Client: The target is a nucleotidyltransferase from Pseudomonadota, or possibly one domain of it. Its sequence is: MAQQERFLLALQHFDKALARLHEVLAEPTETAIVRDALIQRFEFTFEAAWKAAYRWLRARGNDVDEEAAAVIPEAFARRLIADEKGWGDMRRFRNKTSHTYDEALAMQVAAFVRQDSVRLFEALLATLRERSA

Client: The starting design is a 68-residue minibinder: EEEEEGISPAKRREYRALIALKKELQELFKAAEGDDDEESQDILDRMYSKVNFALGELDFEIDEEAEQ

Predicted complex (target, then binder):
């Protein structure tokens, strides 16, 4: 019961983070300021996403480590995510943002977020909602 | 009472402090990578992840206050 409540809270946070990412995606011009916000919202959403998957797994007695590197493969094994390559790419881009990065990398990350990350996040959110009972 | 409406100054300070910490972690990560220090890179990555999670939760809480 306590684990299910923590999962539902994590799911709510993931939903909100994704909504805020969509707000930045709706900006008509990708200035440097918009791109920085987009990357930041991507980072927030990525953390909220794998944490929600983590809480789903814990609510079912799975003793997976609380780390993205452990949770993402387990989420794939449990069919919470279907696109293992896409999530692998997303993990790699998220790792790149943990460094200081130049404009070229920032543009690459932003392009990946616009082209791939949103659909990957939306697929996980939909699956977790479907399985929230 | 009215001057407390909106986003809490303490939460804004916490948010800014975590942003500063995030940037410092990025610099430290780059240094550890340049030194081929895998142990430090692992520790810094875990800290970066936790800081991003905290920022996301605080951002949500700040947004909730703004909507009230």
């Amino acid at each position: 019961m306590a684990q299910q409540e923590r999962f539902l809270l994590a799911l709510q946070h993931f939903d909100k983070a994704l909504a805020r990412l969509h707000e930045v995606l709706a900006e008509p011009t990708e200035t440097a300021i918009v791109r920085d916000a987009l990357i930041q919202r991507f980072e927030f959403t990525f953390e909220a996403a794998w944490k929600a998957a983590y809480r789903w797994l814990r609510a079912r007695g799975n003793d997976v480590d609380e780390e993205a590197a452990a949770v993402i493969p387990e989420a794939f094994a449990r069919r919470l995510i279907a696109d293992e390559k896409g999530w692998g790419d997303m993990r790699r881009f998220r790792n790149k943002t943990s460094h200081t990065y130049d404009e070229a990398l920032a543009m690459q990350v932003a392009a990946f977020v616009r082209q791939d990350s949103v659909r990957l996040f939306e697929a996980l959110l939909a699956t977790l909602r479907e399985r929230s009972a | 009472e009215e001057e407390e409406e909106g986003i809490s100054p303490a939460k804004r300070r916490e948010y800014r402090a975590l942003i500063a910490l995030k940037k410092e972690l990025q610099e430290l990560f780059k240094a550890a990578e340049g030194d081929d220090d895998e142990e430090s890179q692992d520790i810094l990555d875990r800290m970066y992840s936790k800081v991003n999670f905290a920022l996301g939760e605080l951002d949500f809480e700040i947004d909730e206050e703004a909507e009230q």

Client: How does it sit on the target?

Consultant: Two binder helices carry the contacts. On helix 1, Gln26 and Phe29 lie against target Thr97, Ser98 and His99, while Lys22 pairs with target Glu43. On helix 2, Asp45 pairs with target Arg94, Tyr48 meets Glu43, Thr97 and Ser98, Asn52 and Phe53 lie along Glu43, Glu47 and Lys51, and Asp59, Phe60 and Asp63 reach His13, Lys16 and Arg20. Every structure here, and every gain, loss or neutral result, is a computed estimate, not a measurement.

Client: Does putting serine in place of Arg46 and tyrosine in place of Phe53 hurt the binder's binding?

Consultant: No, the model predicts that the pair helps, so both mutations enter the reference. Arg46 gives up a salt bridge with target Glu67, and Ser46 makes no lasting contact. Phe53 rests on Glu47 and Lys51; Tyr53 keeps both, adds Ala48 and His13, and hydrogen-bonds to His13. A likely reason is that tyrosine stays aromatic while its hydroxyl suits this partly polar surface.

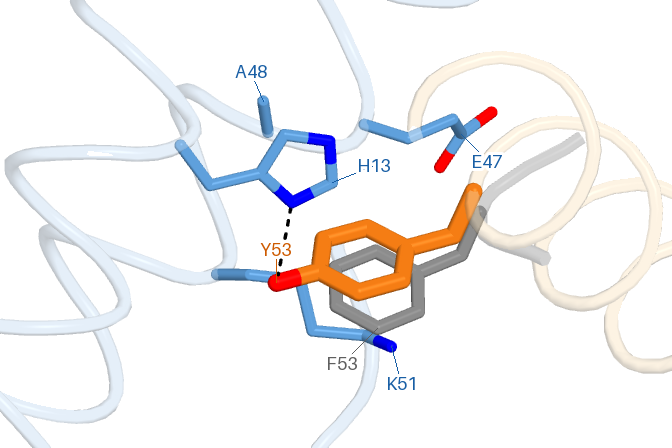
Tyrosine in place of Phe53 (orange; old side chain gray), with target His13, Glu47, Ala48 and Lys51 in blue. These views use one predicted model apiece and draw its polar contacts as dashes; the discussion ignores those that don't recur across predictions.

Client: Is phenylalanine in place of Asn52, together with tryptophan in place of Asp59, an upgrade?

Consultant: No, it is a large predicted downgrade, and the reference stands. Asn52 lies against target Glu43 and Glu47, and Asp59 pairs with Arg20 and Arg41 beside Phe44. The model places neither new side chain reliably, so the contacts can't say which mutation does the damage. Both replacements are much bulkier, which may be part of the problem.

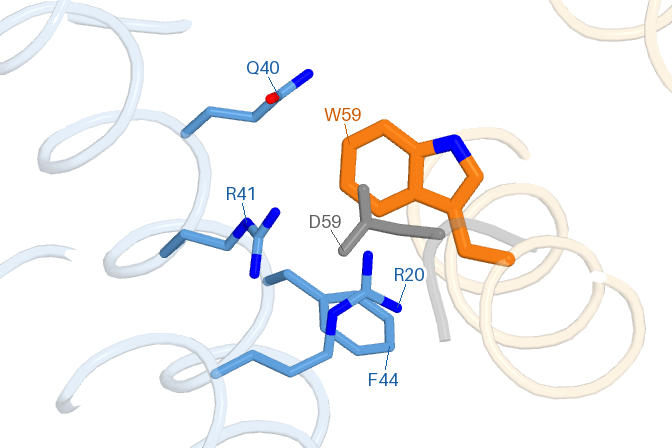
Tryptophan in place of Asp59, near target Arg20, Gln40, Arg41 and Phe44.

Client: Quick question: do glutamate in place of Asp59 and isoleucine in place of Phe60 make the binder bind the target better?

Consultant: Yes, predicted binding goes up, and both mutations join the reference. Glu59 keeps the salt bridge with target Arg20 and gains a hydrogen bond to Gln40, though it loses Arg41 and Phe44. Ile60 stays on Lys16 and swaps Arg20 for Phe44. Plausibly, what matters is that residue 59 stays acidic and residue 60 stays hydrophobic, but the two changes aren't separated.

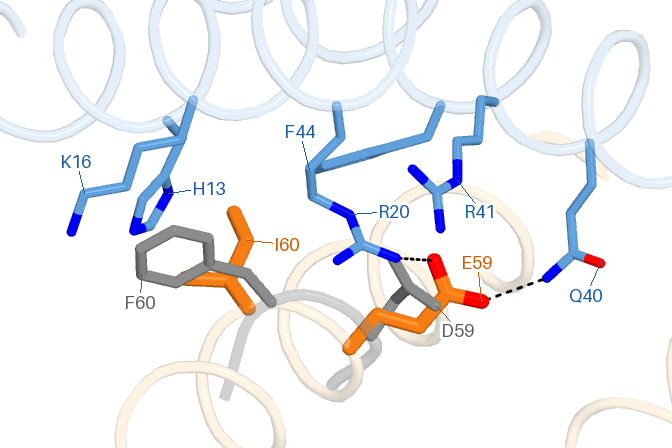
Glutamate in place of Asp59 and isoleucine in place of Phe60, with target His13, Lys16, Arg20, Gln40, Arg41 and Phe44.

Client: What do methionine in place of Phe29 and serine in place of Lys30 do to the strength of the complex?

Consultant: They are predicted to strengthen it, and the reference takes on both. Met29 still covers target His99 and now reaches Ser98. Lys30 only brushes Thr100, whereas Ser30 hydrogen-bonds to that residue and to its backbone. A small polar side chain probably suits this polar loop, though the gain belongs to the pair.

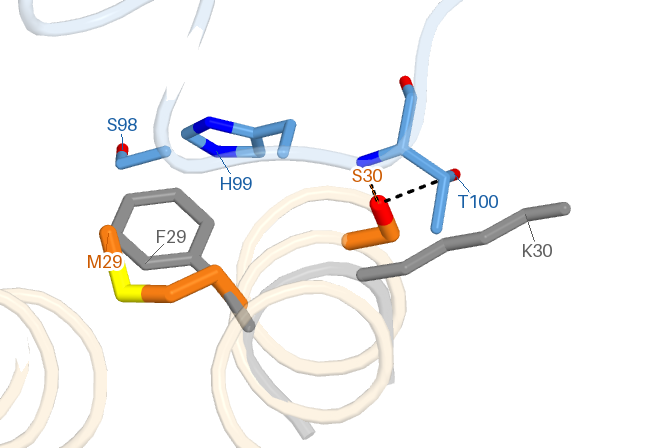
Methionine in place of Phe29 and serine in place of Lys30, beside target Ser98, His99 and Thr100.

Client: Are histidine in place of Ser49 and asparagine in place of Glu57 neutral as far as binding goes?

Consultant: No, they are detrimental by a wide margin in the prediction, so neither is kept. In the reference, Ser49 hydrogen-bonds to target Glu47 and Glu57 lies against His13. Neither replacement gets a dependable position, so the contacts don't explain the loss. Histidine's extra size at residue 49 is one possible cause.

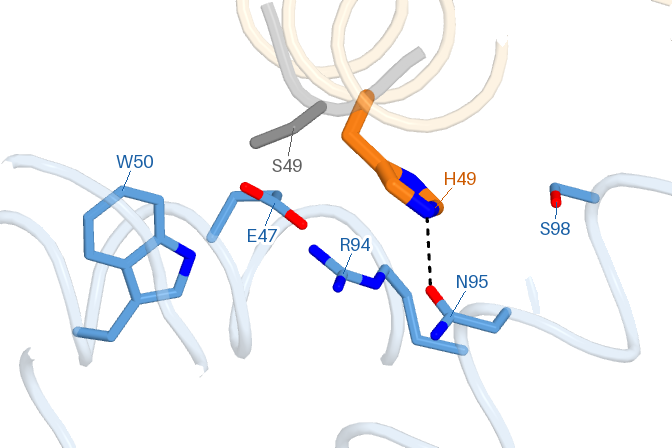
Histidine in place of Ser49, near target Glu47, Trp50, Arg94, Asn95 and Ser98.

Client: We are trying to decide which designs to keep, so should the variant with glutamine in place of Met29 and phenylalanine in place of Ile60 bind the target worse than the reference?

Consultant: Yes, much worse by prediction, and the reference is unchanged. Met29 covers target Ser98 and His99, and Ile60 rests on Lys16 and Arg20. The new side chains can't be placed with confidence, so the cause stays open. Phenylalanine is also the starting residue at position 60, so it isn't unworkable there in every context.

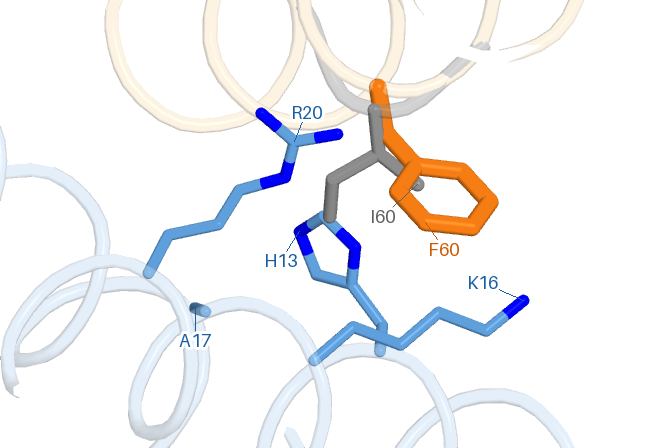
Phenylalanine in place of Ile60, near target His13, Lys16, Ala17 and Arg20.

Client: Do phenylalanine in place of Tyr15 and methionine in place of Gln26 hurt the binder's binding?

Consultant: Yes, the pair is predicted to hurt binding, and it is dropped. Tyr15 has only a marginal contact with target Gln40, which Phe15 loses. Gln26 hydrogen-bonds to the backbone of Thr97 and lies against Ser98 and His99; Met26 keeps only Ser98. The likelier cause is residue 26, since methionine's side chain can't replace that hydrogen bond.

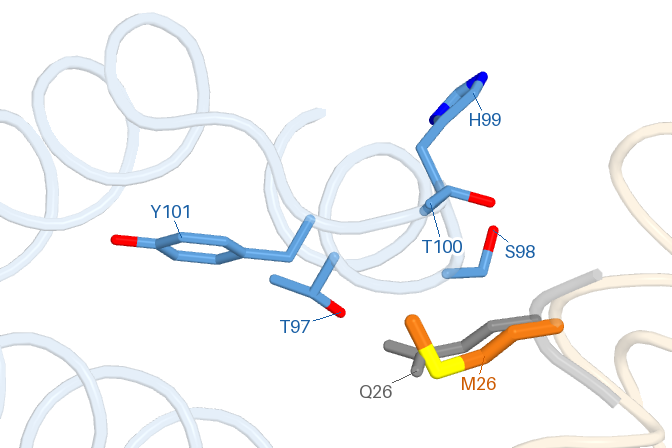
Methionine in place of Gln26, with target Thr97, Ser98, His99, Thr100 and Tyr101.

Client: Are aspartate in place of Lys50 and leucine in place of Gly56 an upgrade?

Consultant: Yes, a predicted upgrade, and both go into the reference. Lys50 has no lasting contact, while Asp50 forms a salt bridge with target Lys51. Gly56 barely meets His13 and Phe44; Leu56 covers Ala17 and Phe44. Filling a hydrophobic patch is a reasonable explanation, though the two mutations are untested apart.

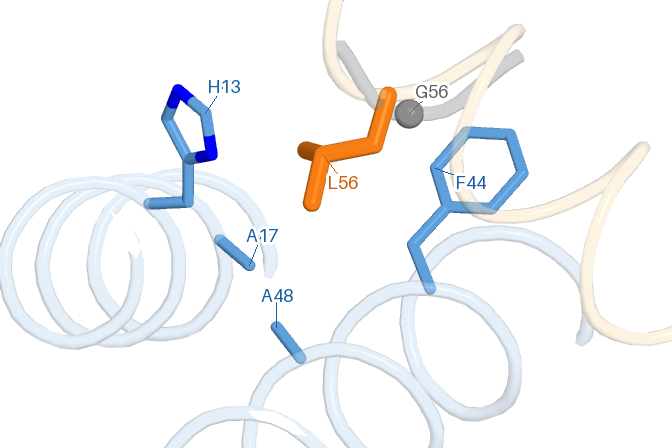
Leucine in place of Gly56, against target His13, Ala17, Phe44 and Ala48.

Client: Quick question: do threonine in place of Asp50 and proline in place of Glu59 make the binder bind better?

Consultant: No, it binds far worse in the prediction, and the reference holds. Thr50 loses the salt bridge with target Lys51, and Pro59 loses Arg20 and Phe44. Nearby, Ile60 lets go of His13 and Lys16, and Asp63 loses its bridge to Arg20. Proline tends to disrupt helices, which would fit this wider loss.

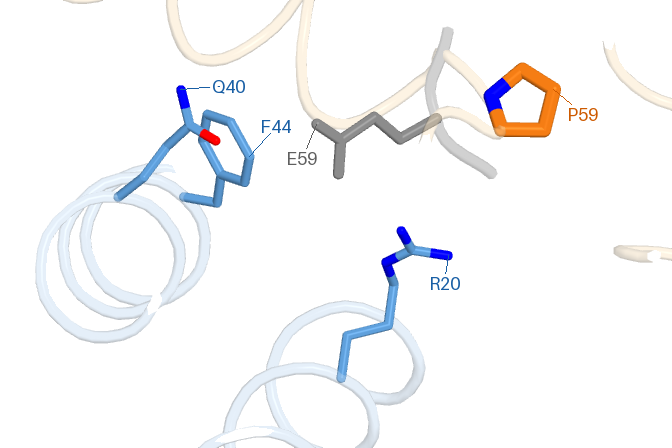
Proline in place of Glu59, near target Arg20, Gln40 and Phe44.

Client: What do tryptophan in place of Ser30 and leucine in place of Glu59 do to the strength of the complex?

Consultant: They weaken it, according to the model, so neither is adopted. Trp30 trades both hydrogen bonds at target Thr100 for contact with His99, while Gln26 loses its bond to the Thr97 backbone and Met29 loses His99. Leu59 keeps Phe44 but not the Arg20 salt bridge. Tryptophan's bulk may be what disturbs its neighbors.

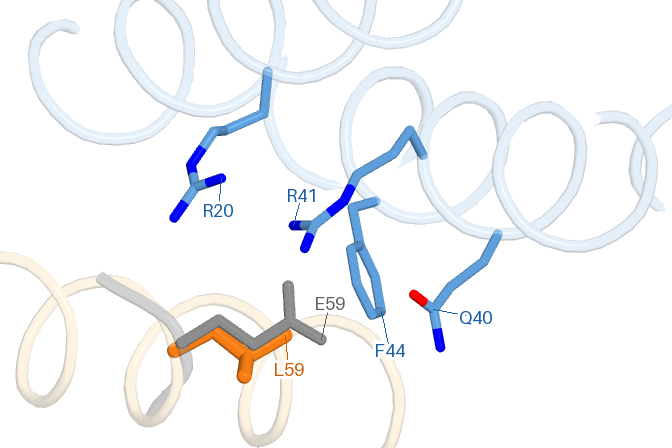
Leucine in place of Glu59, with target Arg20, Gln40, Arg41 and Phe44.

Client: Are lysine in place of Met29 and aspartate in place of Glu64 neutral as far as binding goes?

Consultant: Yes, neutral in the prediction, and the reference stays put. Lys29 still lies on target Ser98 and His99, although its positive charge sits near Arg94. Asp64 keeps Glu64's salt bridge with Lys16, as expected for the same charge. The retained contacts fit the flat result.

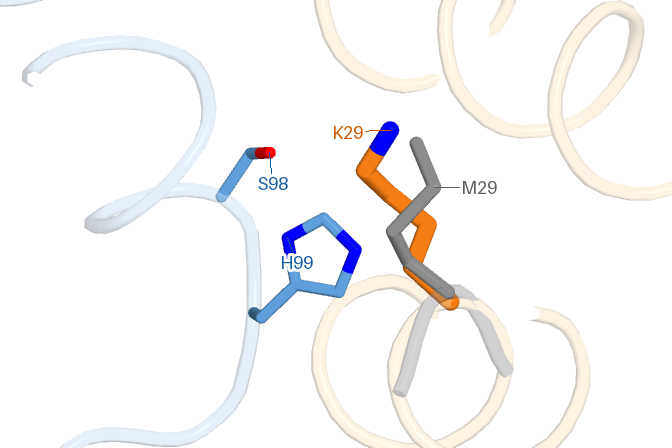
Lysine in place of Met29, beside target Ser98 and His99.

Client: We are still deciding which designs to keep, so should the variant with tyrosine in place of Met29 and isoleucine in place of Leu44 bind worse than the reference?

Consultant: No, about the same by prediction, so the reference is retained. Tyr29 holds target Ser98 and His99 and adds a hydrogen bond to Asn95, with no visible payoff. Residue 44 has no lasting target contact either way.

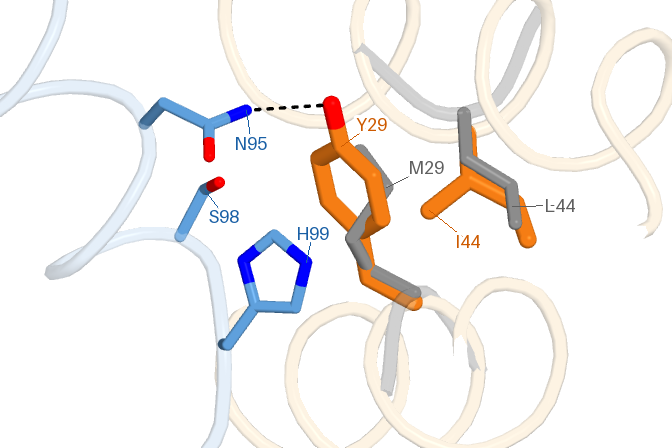
Tyrosine in place of Met29 and isoleucine in place of Leu44, with target Asn95, Ser98 and His99.

Client: Do serine in place of Leu25 and arginine in place of Asn52 hurt the binder's binding?

Consultant: Yes, severely, in the model's estimate, and both are discarded. Leu25 has only a slight contact with target Ser98, and Ser25 has none. Arg52 gains a salt bridge with Glu43 and hydrogen bonds to Gln40, but loses Asn52's contacts with Glu47. Meanwhile Lys22 loses its bridge to Glu43, and Gln26 its bond to the Thr97 backbone. Arg52 may be competing with Lys22 for the same acid.

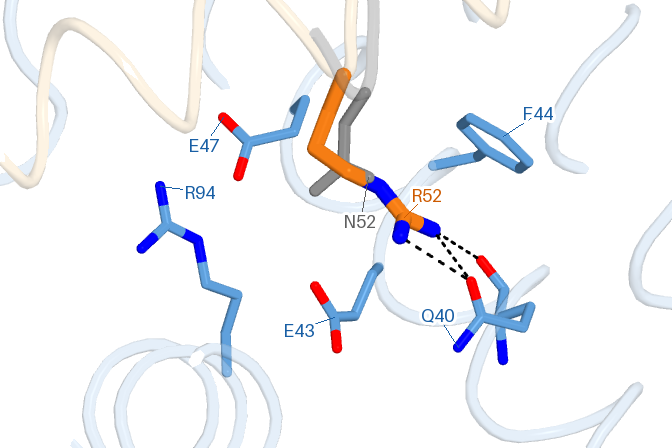
Arginine in place of Asn52, among target Gln40, Glu43, Phe44, Glu47 and Arg94.

Client: Are asparagine in place of Asp50 and tyrosine in place of Glu64 an upgrade?

Consultant: No, more of a sidegrade in the prediction, and the reference doesn't change. Asn50 loses the salt bridge with target Lys51, and Tyr64 loses the one with Lys16. Glu59 picks up a bridge to Arg41, which might offset some of that.

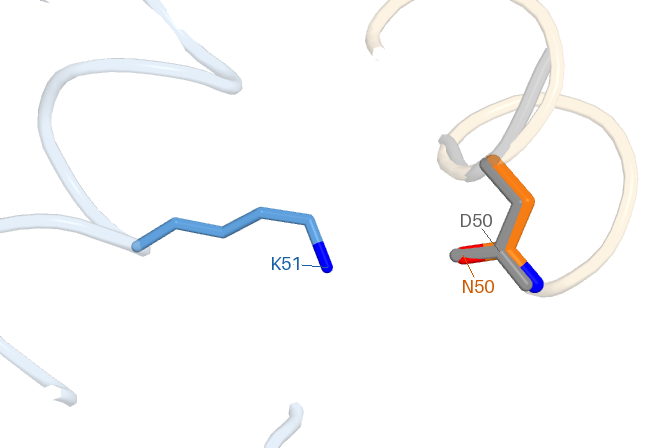
Asparagine in place of Asp50, near target Lys51.

Client: Quick question: do histidine in place of Glu27 and serine in place of Glu59 make the binder bind better?

Consultant: No, predicted binding stays about the same, and the reference remains. His27 lies against target Thr100, which Glu27 hardly reaches. Ser59 gives up the Arg20 salt bridge and has only faint contact with Arg20 and Phe44. So losing the acid at residue 59 isn't always costly, though His27 could be compensating.

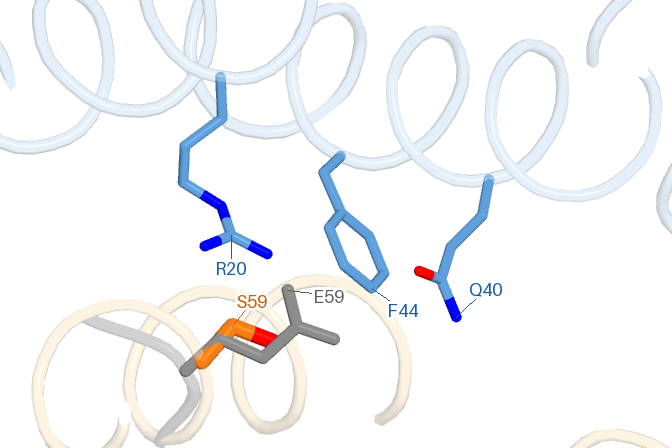
Serine in place of Glu59, near target Arg20, Gln40 and Phe44.

Client: What do leucine in place of Glu57 and serine in place of Ile60 do to the strength of the complex?

Consultant: They are predicted to weaken it, and the reference is kept. Leu57 still rests on target His13. Ser60 hydrogen-bonds to Lys16 but loses Ile60's packing on His13 and Lys16, and Tyr53 loses its contacts with His13. The smaller, polar side chain at residue 60 is the likelier cause.

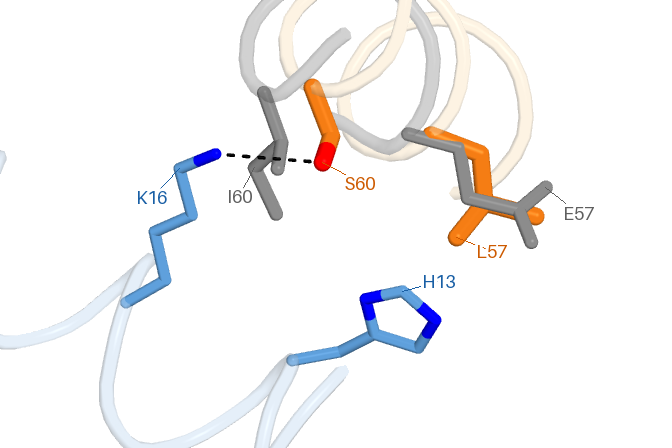
Serine in place of Ile60 and leucine in place of Glu57, near target His13 and Lys16.

Client: Which design is the best overall, and what is its sequence?

Consultant: It is the reference set by aspartate at residue 50 and leucine at residue 56, which also carries Met29, Ser30, Ser46, Tyr53, Glu59 and Ile60. It is predicted to bind far better than the starting design: EEEEEGISPAKRREYRALIALKKELQELMSAAEGDDDEESQDILDSMYSDVNYALLELEIEIDEEAEQ

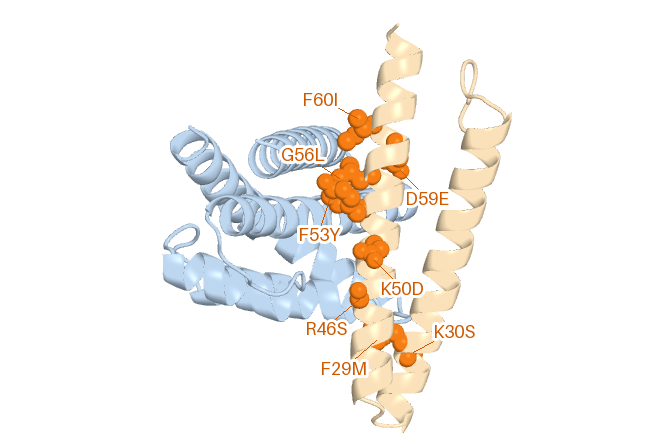
The whole complex, with the target pale blue, the binder pale orange and the side chains that differ from the start as orange spheres.

Client: What does this target want from a binder?

Consultant: The predictions favor two helices with distinct jobs. On helix 1, keep glutamine at residue 26 for the Thr97 backbone and a small polar serine at 30 for Thr100. Residue 29 is tolerant: methionine, lysine and tyrosine all cover Ser98 and His99, while glutamine appears only in a failed pair.

On helix 2, tyrosine at 53 suits His13 and the surface around Glu47 and Lys51, leucine at 56 suits Ala17 and Phe44, and isoleucine at 60 suits His13 and Lys16. Keep asparagine at 52, since both larger replacements tried there come with large predicted losses. An acid at 59 matches Arg20, yet serine is tolerated in one pair. The salt bridges from residues 50 and 64 look dispensable.

Avoid proline at 59, and be wary of bulk at 30, 49 and 52 and of polar side chains at 60. Since every design changes two residues, these remain leanings, not isolated effects.